Swaps in a nanobody against a MoaD/ThiS family protein

The target is a MoaD/ThiS family protein from the Terrabacteria group: MSRVRIPPTLRAETAGEREVEASGRTVRELLDDLMGRFPALRGQLLEDDDLAPFVNVYVEGEDVRTRDGLDTPVDERSQVILLPAMAGG

The starting nanobody, numbered sequentially along its chain, is: QWQLVESGGGLVQAGGSLRLSCTASGFTFSDYEMGWYRQTAGNEREWVAFILDPLDISYADSVKGRFTISRDNAKNTVYLQMNSLKPEDTAVYYCAAFDIWDPDYEHWGQGTPVTVSS

A model of the two together, with the target as the first chain:
């Protein structure tokens, strides 16, 4: 299980949990697992089966958009962080 | 050494307002998510509000519309404006800081008691 950090904007959907565990070998699989348990997250995380433009995903501190996107590999030791993209950045 | 120092607690009548402050030192404040929790006797500590930045805020359902969290990074301070207070808001309120990038780094204040009388 990978540990996924949830930003405040999404935290009402995870009952206030700052970090939740998820299963998967890629970012896509992790997010699918999360959305299966927390369905309201789908509209906030994805747009047309891609990452929503205002959400960033970091694996071990690297933005997945600079790697393989949703196909970026993860394992049980991976730190995955969800953060909103900052406007004007 | 890091510090989180809460202030602004006290006794207030139901329907009244209080503003809590929490001032940080000893760590890079802007790298931390800030939060408020509260705890009543015999119960687990419960979250109240979180803030990463002005556009990334969350509130517990029990306080939505009544409480406002904000932060001033220039003053290393997080605030909780509590309006329309109810007796059930009576608790010890704790300030917390959580490192955005490293989950092993978290800091807690010692708490400030708030009593809302009916």
């Amino acid at each position: 299980m990978s540990r996924v950090r949830i930003p405040p904007t999404l935290r009402a959907e995870t009952a206030g949990e700052r970090e939740v565990e998820a299963s998967g070998r890629t970012v896509r699989e992790l997010l699918d697992d999360l959305m299966g348990r927390f369905p309201a997250l789908r509209g906030q995380l994805l747009e047309d089966d891609d990452l929503a433009p205002f959400v960033n995903v970091y694996v071990e501190g690297e933005d997945v958009r600079t790697r393989d996107g949703l196909d970026t590999p993860v394992d049980e030791r991976s730190q995955v962080i969800l953060l909103p993209a900052m406007a004007g950045g | 050494q890091w510090q989180l120092v809460e202030s602004g607690g006290g006794l207030v009548q139901a329907g009244g307002s209080l503003r809590l402050s929490c001032t940080a030192s000893g760590f890079t404040f802007s790298d931390y998510e800030m939060g408020w929790y509260r705890q009543t006797a015999g119960n687990e500590r419960e979250w109240v509000a979180f803030i990463l930045d002005p556009l990334d805020i969350s509130y517990a359902d029990s306080v939505k519309g009544r409480f406002t969290i904000s932060r001033d990074n220039a003053k290393n301070t997080v605030y909780l404006q509590m309006n329309s207070l109810k007796p059930e808001d009576t608790a010890v309120y704790y300030c917390a800081a959580f490192d955005i990038w490293d989950p092993d780094y978290e800091h807690w204040g010692q708490g400030t008691p708030v009593t809302v009388s009916s």

All structures and binding effects described here are computed predictions, and none has been measured in an experiment.

1. Q: Binder F98, in CDR3, rests against target R18. What does F98Y do?

A: The swap is predicted to be harmless but no help, so the starting design remains the current lead. The tyrosine still lies against R18, and binder P103 picks up contact with target E19. Either aromatic ring seems to suit the arginine.

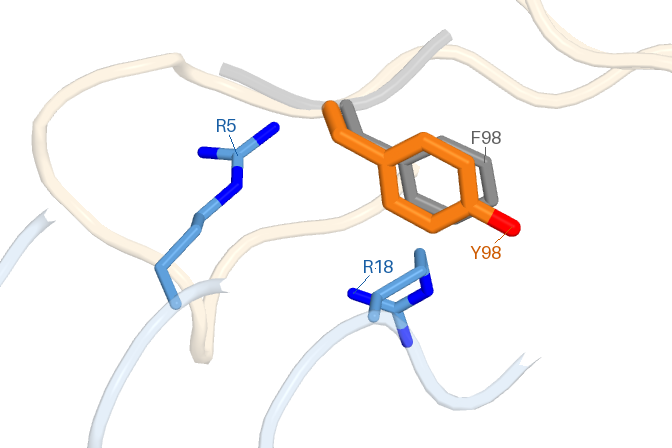
F98Y beside target R5 and R18, with the old side chain in gray, the new one in orange and target residues in blue. The close-ups each come from a single predicted structure, whose polar contacts are dashed; the discussion ignores those that don't recur across predictions.

2. Q: Binder E33, in CDR1, touches target P8 and forms a salt bridge with target R11. In CDR2, I51 only grazes P8, while D56 contacts target P8, T9 and P84 and hydrogen-bonds to the side chain and backbone of T9. How does E33D+I51R+D56N fare?

A: It ranks worse and is dropped. The mutant cannot be placed reliably on the target, so contacts do not reveal which swap is responsible.

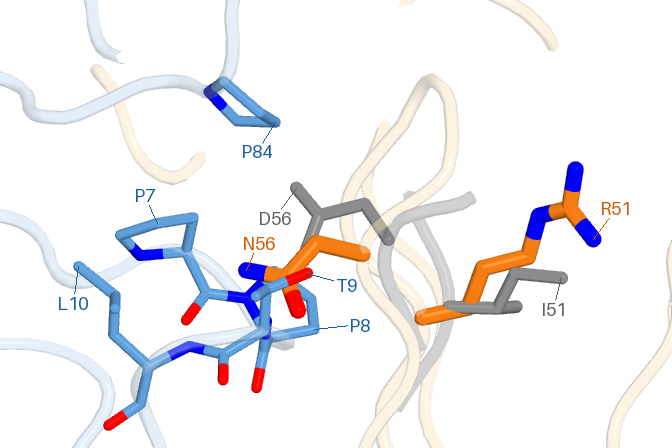
D56N and I51R laid onto the earlier design's pose, near target P7, P8, T9, L10 and P84.

3. Q: What about D56N alone, which removes the charge from the binder residue bonded to target T9?

A: It ranks about level and is not kept. The asparagine still hydrogen-bonds to T9 and touches target P84, but loses the T9 backbone bond and the contact with target P8. The backbone of binder W101 gains a hydrogen bond to target Q79. The previous setback therefore probably comes from E33D, I51R or the combination.

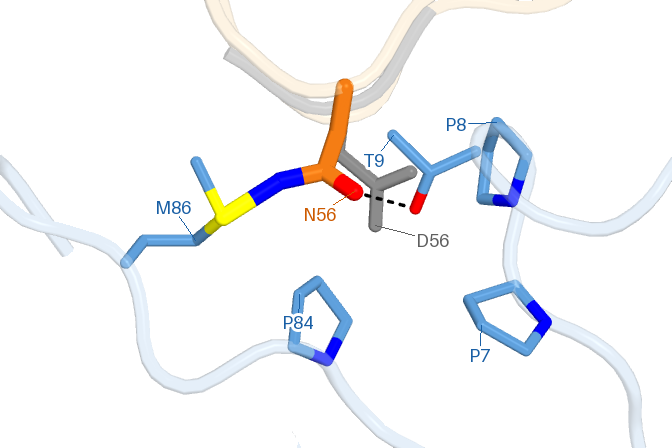
D56N with target P7, P8, T9, P84 and M86.

4. Q: Binder L52, in CDR2, sits against target P8. What happens when L52D puts an acid there?

A: Predicted binding hardly changes, and the current lead stays. The aspartate still meets P8. Binder W47 gains contact with target A15 and binder F50 with target G16, while the backbone of binder D99 loses its hydrogen bond to target R5. These changes may cancel out.

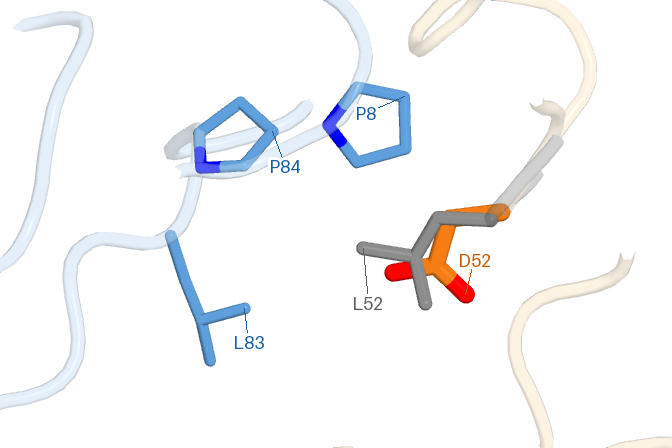
L52D with target P8, L83 and P84.

5. Q: Binder P103, in CDR3, touches target Q79. What is the effect of P103L?

A: It is predicted to strengthen binding, and this mutant becomes the current lead. The leucine lies against target R3, R5, E19 and Q79, and its backbone hydrogen-bonds to R3 and Q79. Replacing proline frees a backbone NH and relaxes the loop's geometry, which probably helps, as may leucine's fit against the nonpolar stems of these long strand residues.

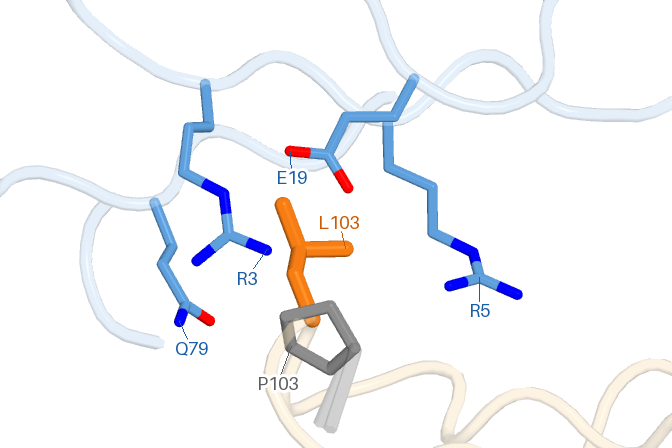
P103L with target R3, R5, E19 and Q79.

6. Q: Binder D31, in CDR1, has no lasting contact with the target. In CDR3, the D99 backbone hydrogen-bonds to target R5, and E106 forms a salt bridge with target R18. Where does D31L+D99E+E106Q rank?

A: It comes out about even with the current lead and is set aside. Neither L31 nor E99 holds a steady contact, and Q106 only brushes target R18. The lost hydrogen bond and salt bridge seem to be worth little, although the swaps could be offsetting one another.

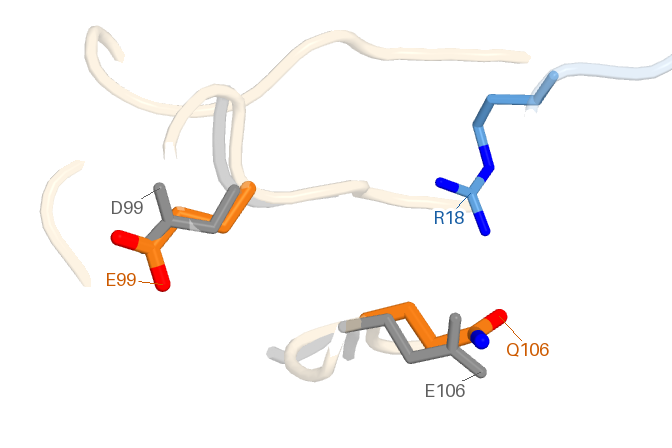
D99E and E106Q with target R18.

7. Q: Binder S58, in CDR2, touches target P8. In CDR3, W101 lies on target Y58 and L83, and E106 pairs with target R18. What comes of S58A+W101M+E106Q?

A: The mutant comes out ahead in the prediction, and all three swaps are carried forward. Binder A58 keeps the P8 contact, M101 meets target Y58 and G61, and Q106 scarcely reaches R18. Binder D104 also gains a hydrogen bond to target Q79. A flexible methionine may settle into this patch more easily than a bulky tryptophan, but no single swap can be given the credit.

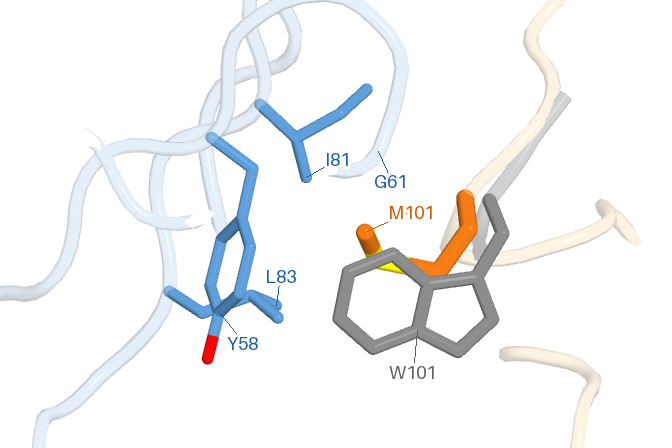
W101M with target Y58, G61, I81 and L83.

8. Q: Binder L103 now contacts target R3, R5, E19, Q79 and I81, with backbone hydrogen bonds to R3 and Q79. What if L103P restores the original residue?

A: The mutant ranks far worse, and the leucine stays. Proline touches R5, Q79 and I81 but makes none of those backbone bonds, and binder D102 loses its own hydrogen bond to Q79. The rigid ring and missing NH probably keep the loop from seating against the target's strands.

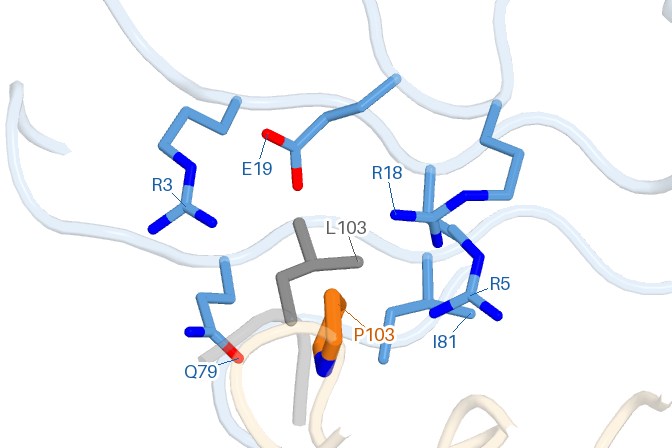
L103P with target R3, R5, R18, E19, Q79 and I81.

9. Q: L103G keeps the binder's backbone NH but removes the side chain that lies across those same target residues. How does it compare?

A: It is predicted to weaken binding greatly and is discarded. No dependable pose emerges. A free NH is apparently not enough: the position may also need leucine's packing, or a backbone less floppy than glycine's.

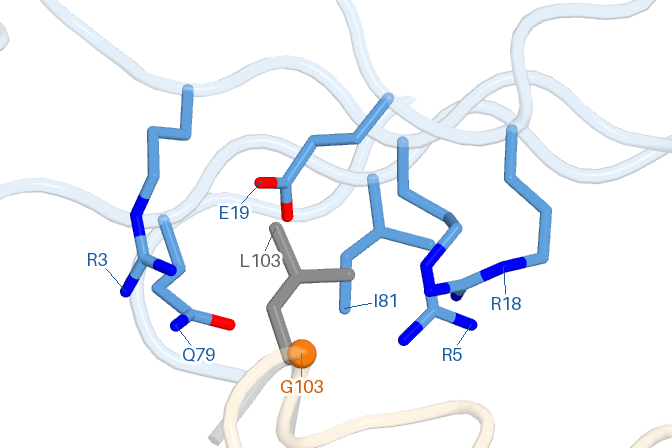
L103G with target R3, R5, R18, E19, Q79 and I81.

10. Q: In the current lead, binder E33 forms salt bridges with target R5 and R11 and touches target P8. What does E33L do?

A: It falls far behind in the prediction, so E33 is retained. The modelled complex is too uncertain to read contacts from. Leucine cannot pair with the arginines, and leaving their charges without this partner is the likely cost.

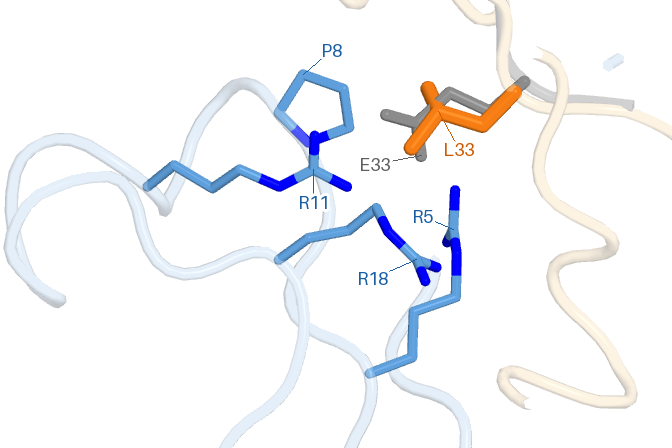
E33L laid onto the earlier design's pose, near target R5, P8, R11 and R18.

11. Q: Binder E33 pairs with target R5 and R11, and binder L52 lies on target P8 and P84. Binder D56 touches target P8, T9 and P84 and hydrogen-bonds to the T9 backbone. What is the result of E33S+L52V+D56K?

A: The combination is predicted to be very harmful and is not adopted. It yields no trustworthy pose. Removing acids and adding a lysine plausibly works against an arginine-rich surface, though the swaps cannot be judged separately.

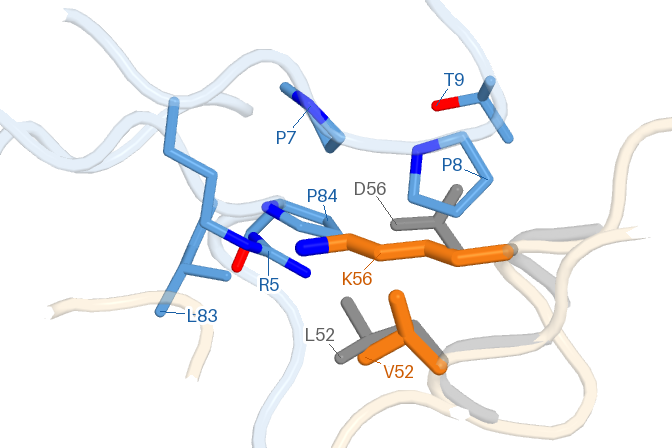
D56K and L52V laid onto the earlier design's pose, near target R5, P7, P8, T9, L83 and P84.

12. Q: How does D56I fare, placing a branched, nonpolar side chain where the binder's aspartate meets target P8, T9 and P84?

A: It ranks far below the current lead, which keeps D56. Isoleucine touches only P84, and binder W47, in the framework, loses contact with target G16. Since asparagine is tolerated in the starting design, the need here is probably for a small polar group that can hydrogen-bond to T9, more than for a charge.

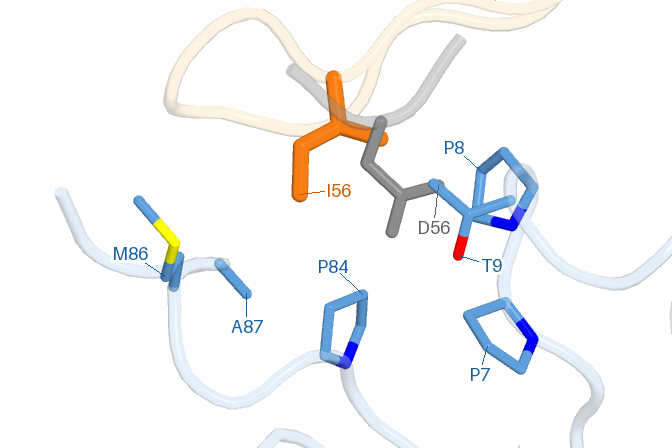
D56I with target P7, P8, T9, P84, M86 and A87.

13. Q: Binder L52 rests on target P8 and P84 in the current lead. What does L52D do in this background?

A: It is predicted to be helpful, and the mutant takes over as the current lead. The aspartate keeps the P8 contact and forms a salt bridge with target R5, which binder I100 now touches too. The same swap makes no such bridge and no difference in the starting design, so the intervening swaps may have brought R5 within reach.

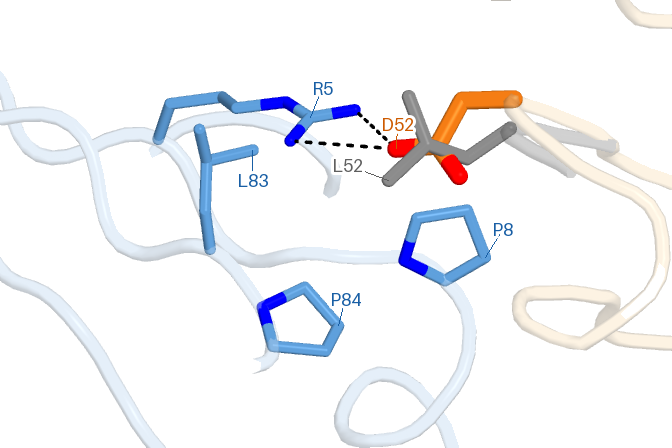
L52D with target R5, P8, L83 and P84.

14. Q: Binder F50, in CDR2, lies against target P8 and R11. Binder D56 bonds to the backbone of target T9, and binder L103 spans target R3, R5, E19, Q79 and I81. What follows from F50Y+D56L+L103H?

A: Predicted binding is much weaker, and the current lead stands. With no reliable placement, contacts cannot explain the result. D56L is a reasonable suspect given the outcome of D56I, but either of the other swaps could contribute.

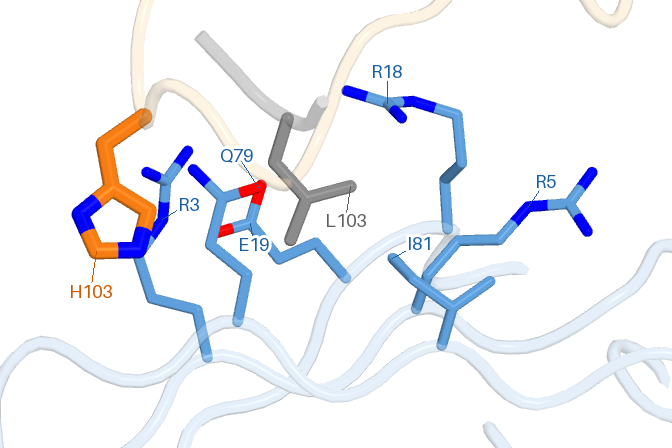
L103H laid onto the earlier design's pose, near target R3, R5, R18, E19, Q79 and I81.

15. Q: Binder M101 contacts target Y58, G61 and I81, while binder D56 bonds to target T9 and binder L103 to target R3 and Q79. Where does D56N+M101W+L103P land?

A: It comes out far behind and is dropped. Its position on the target is uncertain. L103P is very harmful on its own in mutant 8 and may be enough to account for this, so little can be concluded about D56N or M101W.

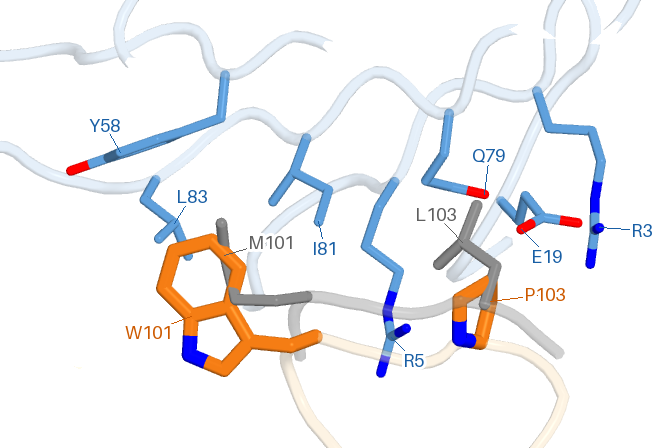
L103P and M101W with target R3, R5, E19, Y58, Q79, I81 and L83.

16. Q: Binder E33 still pairs with target R5 and R11, and binder D52 now shares R5. What is the effect of E33I?

A: The mutant ranks far worse, leaving the current lead in place. No credible pose is found. The acid at binder position 52 apparently cannot stand in for the glutamate, perhaps because it does not pair with R11.

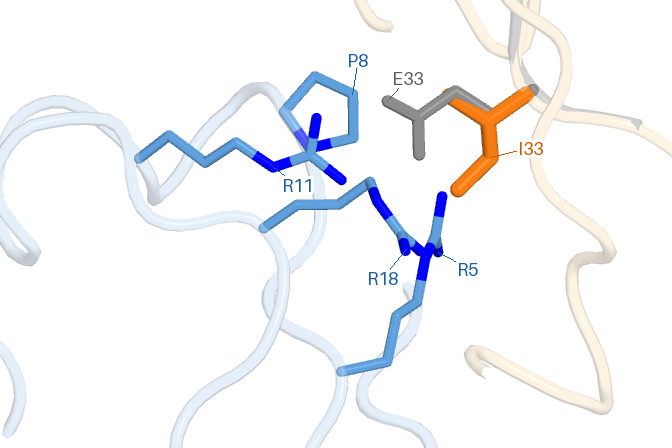
E33I laid onto the earlier design's pose, near target R5, P8, R11 and R18.

17. Q: Leucine branches farther from the backbone than isoleucine. With binder D52 present, what happens when E33L replaces the partner of target R5 and R11?

A: It too is predicted to weaken binding sharply and is not kept. The pose is again unresolved. The matching outcomes point to the lost charge more than to the shape of the replacement.

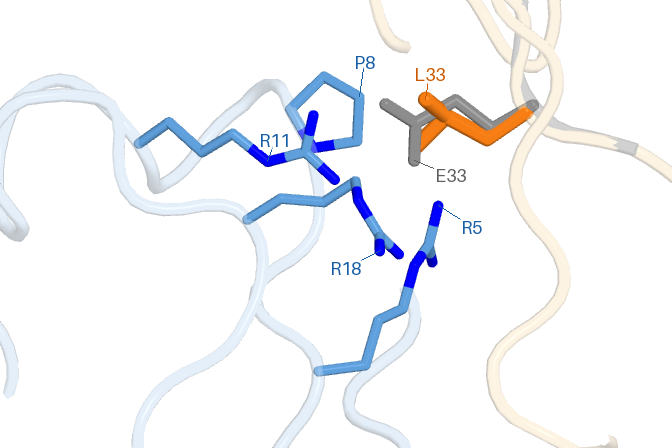
E33L laid onto the earlier design's pose, near target R5, P8, R11 and R18.

18. Q: Binder D102, in CDR3, hydrogen-bonds to target Q79. How does D102L compare with the current lead?

A: It trails by a wide margin in the prediction, and D102 stays. There is no reliable structure to inspect. Leucine's side chain cannot hydrogen-bond to Q79, and the swap may also disturb the loop that positions binder L103.

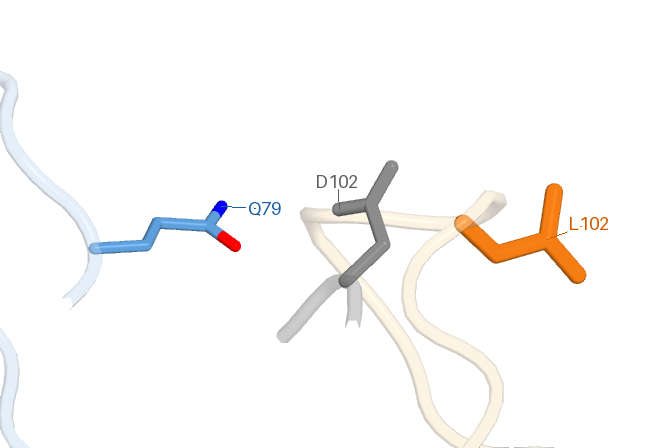
D102L with target Q79.

The best design overall is mutant 13, which carries L52D+S58A+W101M+P103L+E106Q. It ranks far better than the starting nanobody, and its interface is predicted with moderate confidence.

Its sequence is: QWQLVESGGGLVQAGGSLRLSCTASGFTFSDYEMGWYRQTAGNEREWVAFIDDPLDIAYADSVKGRFTISRDNAKNTVYLQMNSLKPEDTAVYYCAAFDIMDLDYQHWGQGTPVTVSS

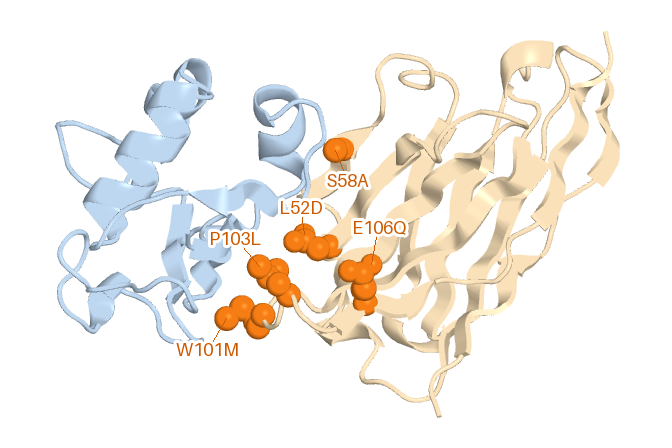
The whole final complex, with the target in pale blue, the binder in pale orange and the side chains that differ from the start as orange spheres.

Against this target, the predictions favor well-placed acids facing its arginines. Binder E33 pairs with target R5 and R11, and every mutant that replaces it ranks worse. Binder D52 adds a salt bridge to R5, though only in the later background, and binder D104 pairs with target R3. Not every charge pair counts: the one between binder position 106 and target R18 appears dispensable.

Along the target's strands, the predictions favor leucine at binder position 103, which combines side-chain packing with backbone hydrogen bonds to target R3 and Q79, and aspartate at 102, which also bonds to Q79. Binder M101 covers target Y58, G61 and I81, although its own contribution is not isolated, and either phenylalanine or tyrosine serves at binder position 98. Binder F50 and A58 sit against target P8, and binder position 56 does best with a small hydrogen-bonding side chain directed at target T9.

The changes to avoid, according to the predictions, are nonpolar side chains at binder positions 33, 56 and 102, and proline or glycine at 103.